The target is a SOCS box domain-containing protein from Amniota, possibly a single domain of it: MAQETFAFSSSALRSLRLQRELLEREDRRRALARESATRRFLPEPPRPPRRPQYCRDPAVHNALYTGDLLRIKSIFKDETTTNLVMETVSEELVWEPEQDHTPLHNACGNGQPRLARLLLWHGADATVPNCAGYTPLDCALHAVDEYRDQRPEETIALLLDHGAGPVHPKMLKFCCRHPPALEVVLNAYDRIPPAESWVGAVPPELWQEHREFYTSAVRMAGQPRRLQHLARCAVRRHLGARCHLAVPKLSLPPALRRYLQLPLQGTLS

The starting nanobody, numbered sequentially along its chain, is: QLQLVESGGGLVQAGGSMRLSCAASRNIDLYIMGWHRQAPGKQRELVAKIYESSTYYADSVKGRFTISRDNTKNTVYLQMNSLKVEDTAVYYCAAQSVLIPATYWGQGTQVTVSS

This is the structural model for those sequences.
Amino acid sequence: MAQETFAFSSSALRSLRLQRELLEREDRRRALARESATRRFLPEPPRPPRRPQYCRDPAVHNALYTGDLLRIKSIFKDETTTNLVMETVSEELVWEPEQDHTPLHNACGNGQPRLARLLLWHGADATVPNCAGYTPLDCALHAVDEYRDQRPEETIALLLDHGAGPVHPKMLKFCCRHPPALEVVLNAYDRIPPAESWVGAVPPELWQEHREFYTSAVRMAGQPRRLQHLARCAVRRHLGARCHLAVPKLSLPPALRRYLQLPLQGTLS
Amino acid sequence: QLQLVESGGGLVQAGGSMRLSCAASRNIDLYIMGWHRQAPGKQRELVAKIYESSTYYADSVKGRFTISRDNTKNTVYLQMNSLKVEDTAVYYCAAQSVLIPATYWGQGTQVTVSS
Repeated sequence: MAQETFAFSSSALRSLRLQRELLEREDRRRALARESATRRFLPEPPRPPRRPQYCRDPAVHNALYTGDLLRIKSIFKDETTTNLVMETVSEELVWEPEQDHTPLHNACGNGQPRLARLLLWHGADATVPNCAGYTPLDCALHAVDEYRDQRPEETIALLLDHGAGPVHPKMLKFCCRHPPALEVVLNAYDRIPPAESWVGAVPPELWQEHREFYTSAVRMAGQPRRLQHLARCAVRRHLGARCHLAVPKLSLPPALRRYLQLPLQGTLS
Repeated sequence: QLQLVESGGGLVQAGGSMRLSCAASRNIDLYIMGWHRQAPGKQRELVAKIYESSTYYADSVKGRFTISRDNTKNTVYLQMNSLKVEDTAVYYCAAQSVLIPATYWGQGTQVTVSS
């Protein structure tokens, strides 16, 4: 039984002093836990967010887990609140410290695509890593198998359109059993990473069902991509987080605009 | 929704050995896997944890217990040697995600060490 100090209440806003005292006590407890550990398991993030604002409100946590969009709209009104660090503080000091997740991490990891879209609309940062160096895109990839019915490839594409960075090849094994997700991810990068990281995770029956797709992915791994694809990557890299707004407005033939949007075609381009 | 199922518990004589297994319902990569135990009337305590090739052991079990994992079987093991009566407890498998703030627990398996 996890002892959660989720005394998160709607009245948590009654006293700024009380919240500050609680957060300072939890920060001290975490600091002592880190000092008592002989070894850090997880790498330091490359550039952690400065002075993160933590959220322990159980109403916020529950709304994110359940995808209660009405409640979330009332809570997340701007970039400051949308990028709060979601934290669960445990009385069991022997686990790793909190991972500094944002609401977008939680939405992506729990298969909540409409919530992820809402958060991005309100200014959520698709590129922010948690303490372990994982971004919301990493969370979305990891969640693919569990939330296949939520069309996770759409969430992945949305994150990429909001400037999400490159996926570490080790994450491909989590999405490779869902060909639409693997297709979007592999078409977002200049060069397909070596296939050894994910090939073993595809069952033979699934491989046979999508033989042409998987065979193409393995063949293309590590190979130069076509010039048209490299141009797509260059345009998207230039636009960055503005892809979701700018690509549909480019003065190009409609077929090229669609190509720039990483369409699902059942094959790699 | 990661599900964890422990097995391998039972009765053993002091000085004996036992291996616990924890089968996960899906890939355990990117989870810190751990074994906890709770003796009657005591608080639950960490016994061992593993992430990738890094391991940690509580002082009370160091040198006697070994945690290991087999990612191809999504299984974590706790090899317990030189068992003592004070090792008697319910042993729980646990997984903590490195991606989101989620921790999953098994239902536990009883280990009883008799003198």

All structures and binding outcomes here are computational predictions, and none has been measured.

Problem: What happens when the nanobody takes S54K in CDR2 and Q96P in CDR3?

Solution: Predicted affinity is lower, so the starting design remains the parent sequence. In it, S54 rests against target F41, and Q96 against target W95. Proline restricts the backbone and might distort CDR3, but the variant cannot be placed reliably, and neither swap can be blamed alone.

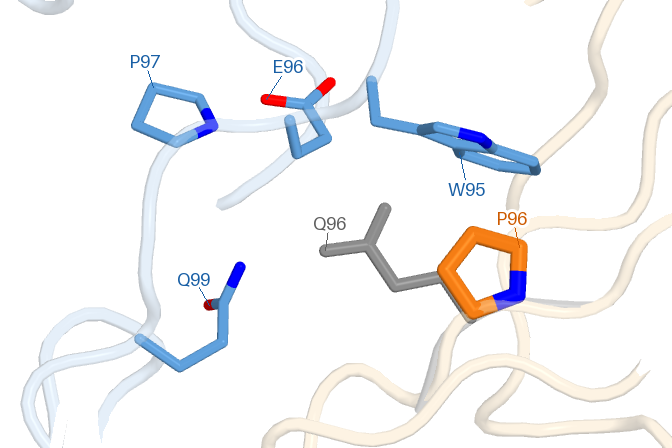
Q96P is overlaid on the parent's pose, with the old side chain gray, the new one orange, and target W95, E96, P97 and Q99 blue. Only one of the repeated predictions is pictured each time, with dashes for its possible hydrogen bonds; a bond that most other predictions lack is treated as absent in the text.

Problem: How do N27S in CDR1 and A95Y in CDR3 fare?

Solution: This design scores below the parent and is dropped. N27 lies against target F174, while A95 only grazes target W95. Serine has less reach and tyrosine needs far more room, though without a dependable model of the new complex, either explanation is a guess.

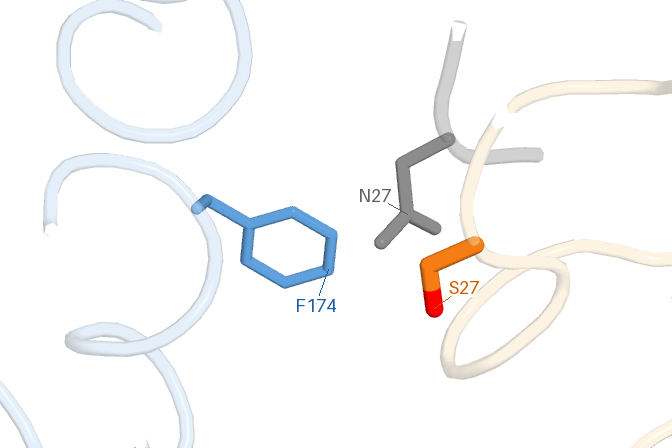
N27S is shown beside target F174.

Problem: What comes of two longer side chains, D29E in CDR1 and Q96R in CDR3?

Solution: Predicted binding is improved, and both swaps enter the parent sequence. E29 keeps the salt bridge that aspartate makes with target K173. R96 still meets target W95, but also reaches target E96 and hydrogen bonds to the backbone of P97. A long, positive side chain plausibly suits this acidic loop, although the pair shares the credit. The gain comes despite binder L99 and I100 losing backbone hydrogen bonds to target H101.

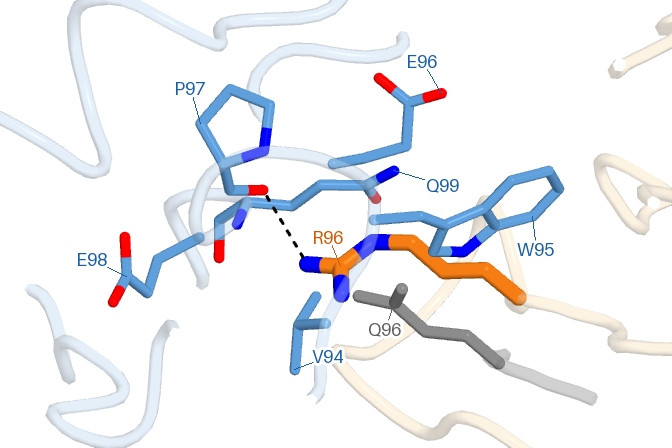
Q96R is shown with the target loop from V94 to Q99.

Problem: What if the reversal R96Q is combined with V98A in CDR3?

Solution: The pair is predicted to be damaging, so the parent stays. It removes the arginine that engages the target's W95 loop and trims a valine that touches target L42 and Y134. Lost contact surface is a reasonable suspect, but the variant's placement is uncertain.

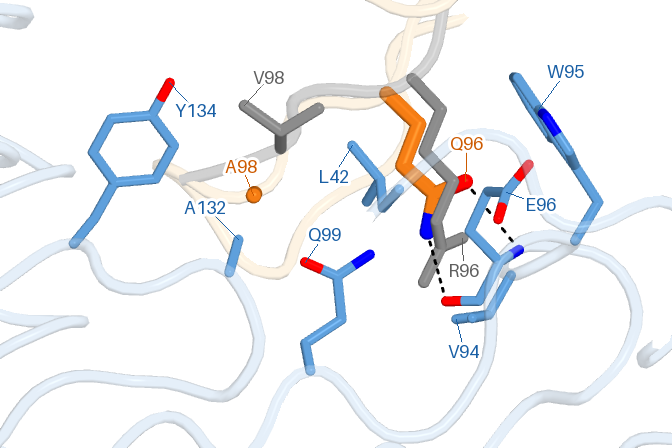
V98A and R96Q appear with target L42, W95, E96 and Y134.

Problem: How does the parent respond to Y51R in CDR2 and V98L in CDR3?

Solution: Predicted affinity is higher, and this design becomes the parent. The nanobody shifts, with L98 keeping the backbone hydrogen bond to target N130 and the contact with Y134 while trading target L42 for A132. R51 gives up tyrosine's contacts with target F41 and L42 and only brushes E96 and A132. Leucine may fit its nonpolar surroundings better, but the contacts do not clearly explain the gain.

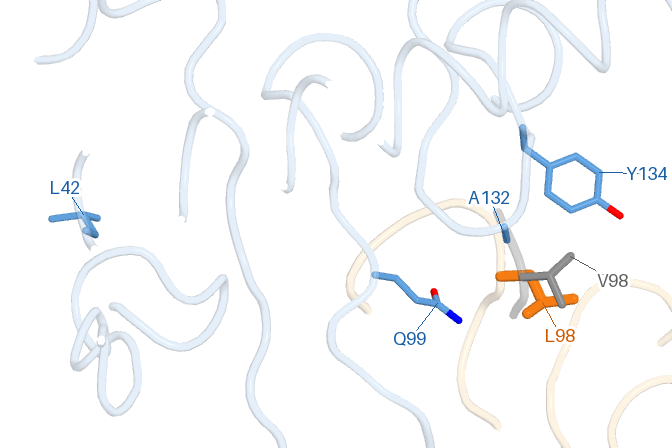
V98L is shown among target L42, Q99, A132 and Y134.

Problem: What do the neighbouring CDR1 swaps L30Y and Y31N do?

Solution: Predicted binding is sharply reduced, and neither is kept. L30 nestles among target Y134, H142, M171 and F174, and Y31 leans on target H142. A bulkier, more polar residue at 30 may fit this largely hydrophobic patch poorly, while asparagine removes the ring at 31. No trustworthy arrangement emerges to check either idea.

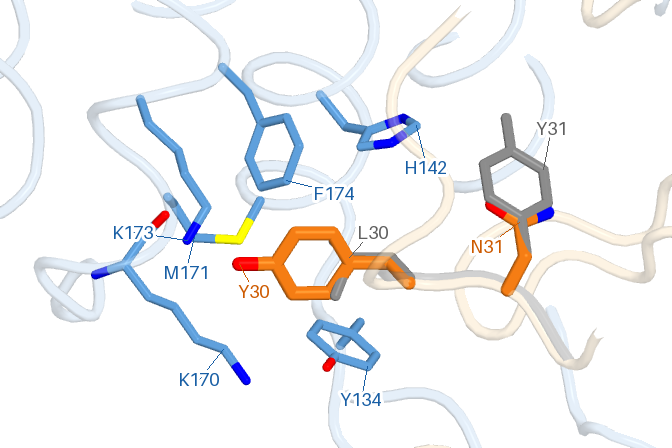
L30Y and Y31N are overlaid on the parent's pose near target Y134, H142, M171 and F174.

Problem: Where do L99S and I100F in CDR3 leave the design?

Solution: It scores far below the parent and is set aside. L99 contacts target Y134, D138, C139 and H142, a surface serine is probably too small to cover. I100 sits against the target helix at G109, where a rigid ring may be awkward. Both are inferences from the parent, since the variant has no reliable binding geometry.

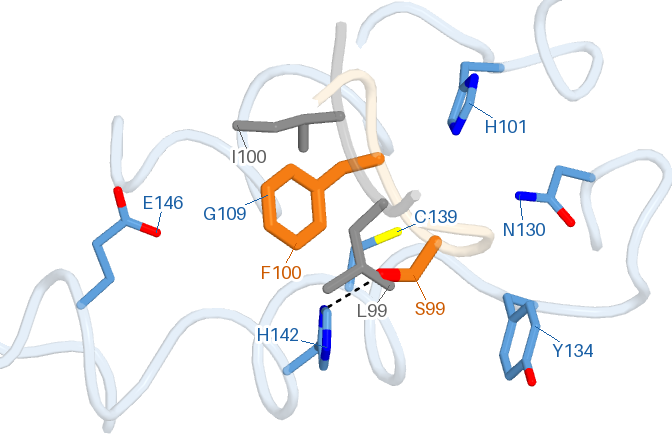
L99S and I100F appear with target G109, Y134, C139 and H142.

Problem: What is the effect of E52L in CDR2 with P101M in CDR3?

Solution: The pair is predicted to be advantageous and joins the parent sequence. E52 has no stable partner, whereas L52 lies against target F41, L42 and P43. M101 exchanges proline's contact with target H101 for H61 and M86, and its backbone hydrogen bonds to target N106. Both swaps seem to match nonpolar side chains to nonpolar surface. Binder L30 also gains target F41, and R51 gains target P43 and P45, although L99 loses its hydrogen bond to target N130.

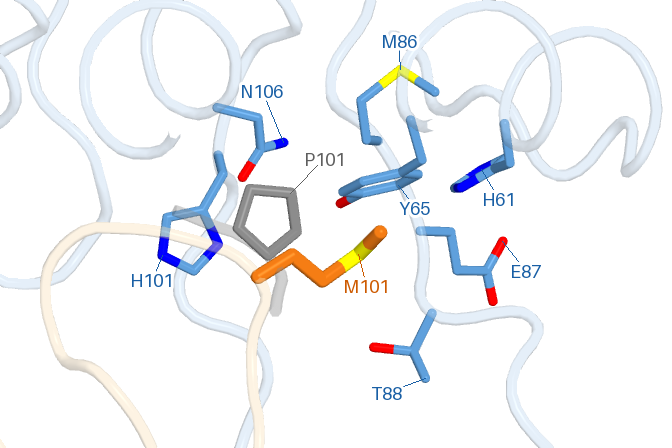
P101M is shown with target H61, M86, H101 and N106.

Problem: How do the polar swaps L98N and M101T perform in CDR3?

Solution: Predicted affinity is much lower, and the parent is retained. N98 adds hydrogen bonds to target Q99 and H101, but T101 touches only target H101, giving up H61, M86 and the bond to N106. CDR1 suffers too, as N27 leaves target F174 and L30 leaves target Y134. The new hydrogen bonds apparently cannot offset these losses.

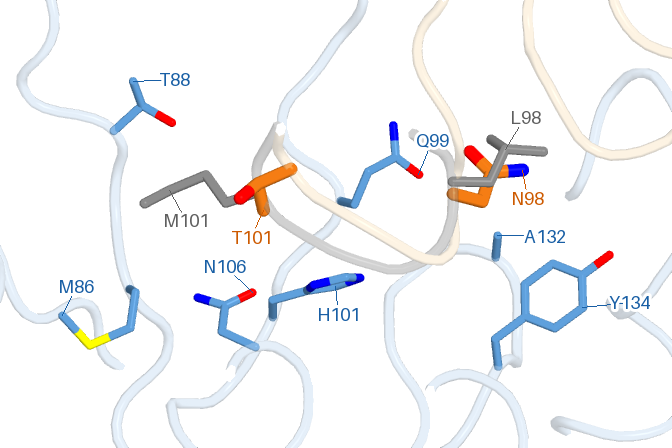
L98N and M101T appear with target M86, Q99, H101 and Y134.

Problem: What follows from I32F in CDR1 and S54D in CDR2?

Solution: The design is far inferior by the score and is discarded. I32 touches target W95 and E96, but F32 keeps only the latter. S54 contacts target P43 and hydrogen bonds to E44, whereas D54 finds no lasting partner, perhaps because the two acids repel. Nearby, binder R51 and L52 also lose contacts with that target loop.

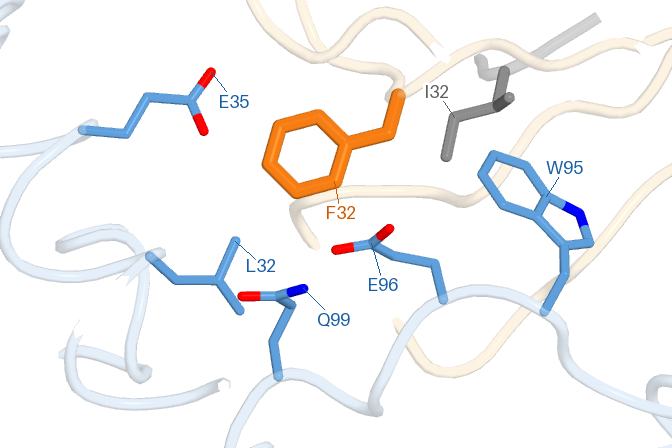
I32F is shown with target L32, E35, W95, E96 and Q99.

Problem: What about S54G in CDR2, paired with I100R in CDR3?

Solution: Predicted binding is greatly reduced, so the parent stands. R100 stays against target G109 and forms a salt bridge with E146, but loses isoleucine's links to target H101 and N106. The nanobody shifts and its R26 loses a bridge to that same E146, so one ion pair seems merely to replace another. G54 gives up target P43 and E44 and only skims S36.

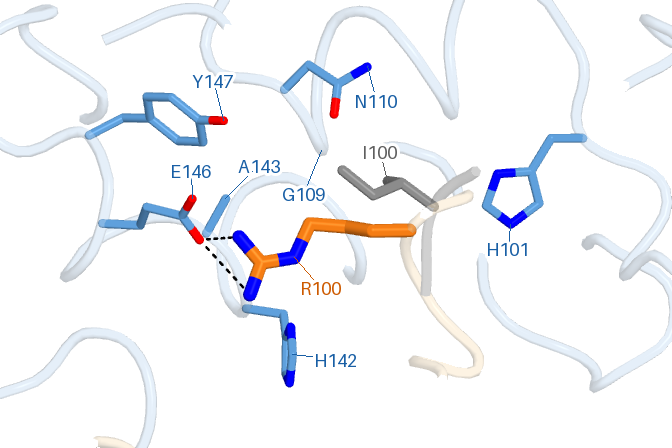
I100R appears with target H101, G109, H142 and E146.

Problem: How does a design with R26K in CDR1 and T103Y in CDR3 compare?

Solution: It scores far below the parent, and both swaps are left behind. K26 preserves the salt bridge to target E146. Y103 settles against target V94, where threonine only grazes E92 and W95. Binder K49 loses a hydrogen bond to the backbone of target W95, while L99 regains one to target N130. These modest changes do not explain so large a drop.

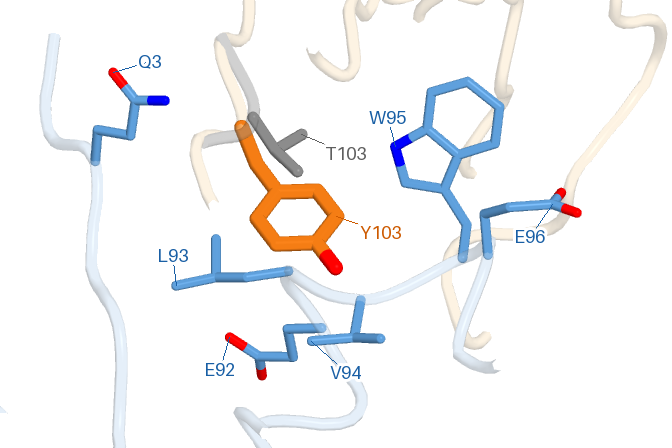
T103Y is shown with target E92, L93, V94 and W95.

Problem: What do the conservative CDR3 swaps L98V and M101L change?

Solution: They are predicted to be strongly damaging and are not adopted. V98 retains target Y134 and N130 and adds Q99 and H101. L101, however, meets target T88 in place of H61, M86 and N106, and binder L99 and I100 lose their backbone bonds to target H101. A branched leucine may be unable to follow methionine's longer, more flexible path, though the swap is not tested alone.

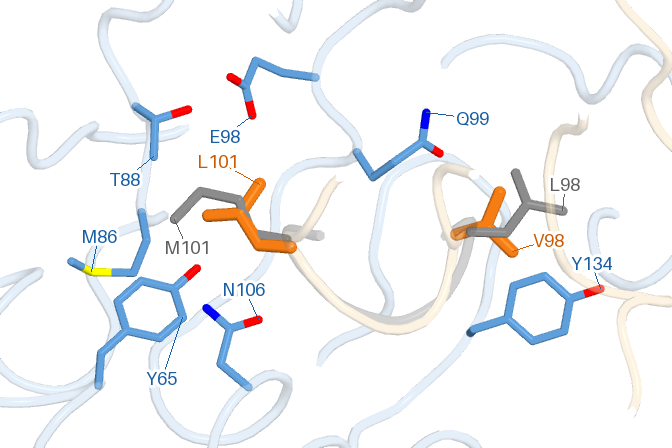
M101L and L98V appear with target M86, T88, N106 and Y134.

Problem: What happens when R96Q and M101P restore two original CDR3 residues?

Solution: Predicted affinity is lower, so R96 and M101 stay. Q96 hydrogen bonds to the target backbone at W95 and E96, but lacks the salt bridge that arginine now makes with target E98. P101 touches target H101 and N106, yet loses H61, M86 and the backbone bond to N106. Proline's short reach and missing amide hydrogen could both contribute.

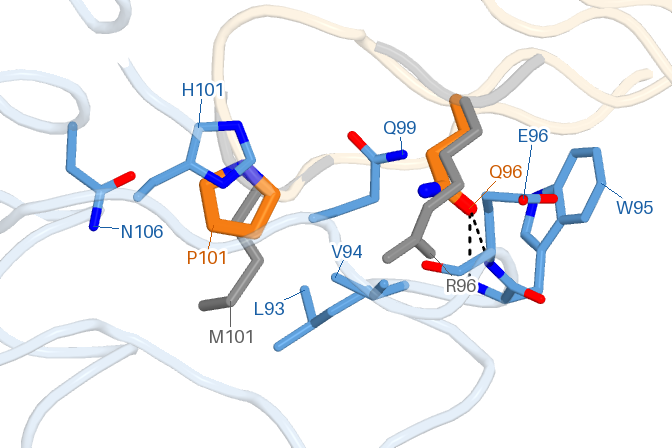
R96Q and M101P are shown with target W95, E96, H101 and N106.

Problem: What results from Y31P in CDR1 and A94V in CDR3?

Solution: This design is much inferior by the score, and the parent is kept. Y31 rests on target H142, and A94 on target W95. Proline may bend CDR1 and valine may crowd the tryptophan, but the modelled complex is too uncertain to tell.

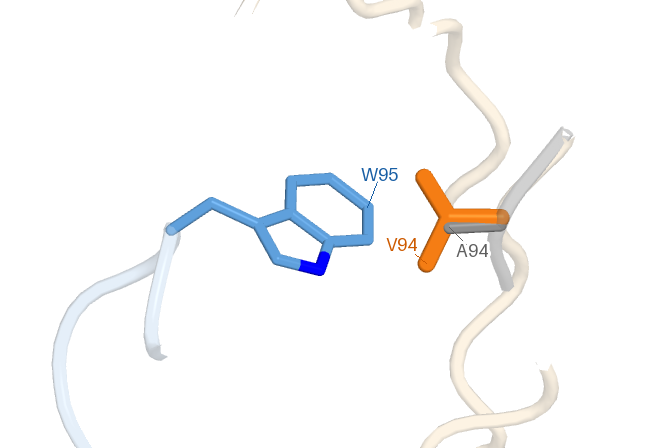
A94V is overlaid on the parent's pose beside target W95.

The best design carries D29E, Y51R, E52L, Q96R, V98L and P101M. It scores far above the start, with a confidently predicted interface, and its sequence is: QLQLVESGGGLVQAGGSMRLSCAASRNIELYIMGWHRQAPGKQRELVAKIRLSSTYYADSVKGRFTISRDNTKNTVYLQMNSLKVEDTAVYYCAARSLLIMATYWGQGTQVTVSS

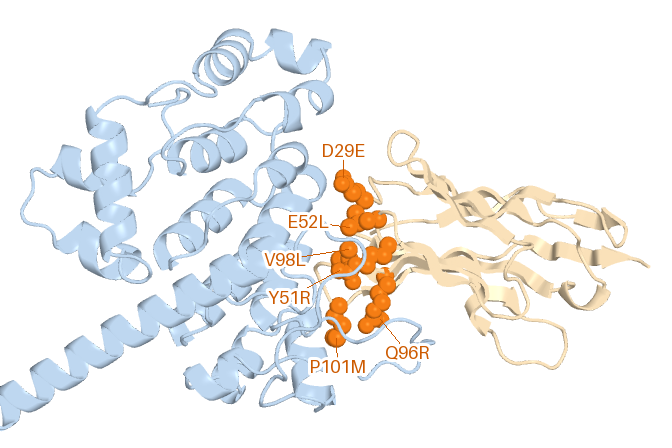
The final complex shows the target in pale blue, the binder in pale orange and the changed side chains as orange spheres.

The predictions favor a binder that covers several nonpolar patches with well-fitted side chains, although paired swaps leave individual contributions uncertain. Leucines at 30, 98 and 99 surround target Y134, and I100 meets target G109. Leucine at 52 covers target F41 to P43, while a long, flexible methionine at 101 reaches target H61 and M86. I32 and a small A94 accommodate target W95.

Around these patches, the favored residues are polar partners: R96 and K49 for target E98 and E96, an acid at 29 for target K173, R26 for target E146, and serine at 54 for target E44. The predictions argue against small or polar replacements for the central leucines, aromatic rings at 30, 32 or 100, proline at 31, 96 or 101, and an acid facing target E44. They also discourage gaining a hydrogen bond or salt bridge at the expense of existing packing.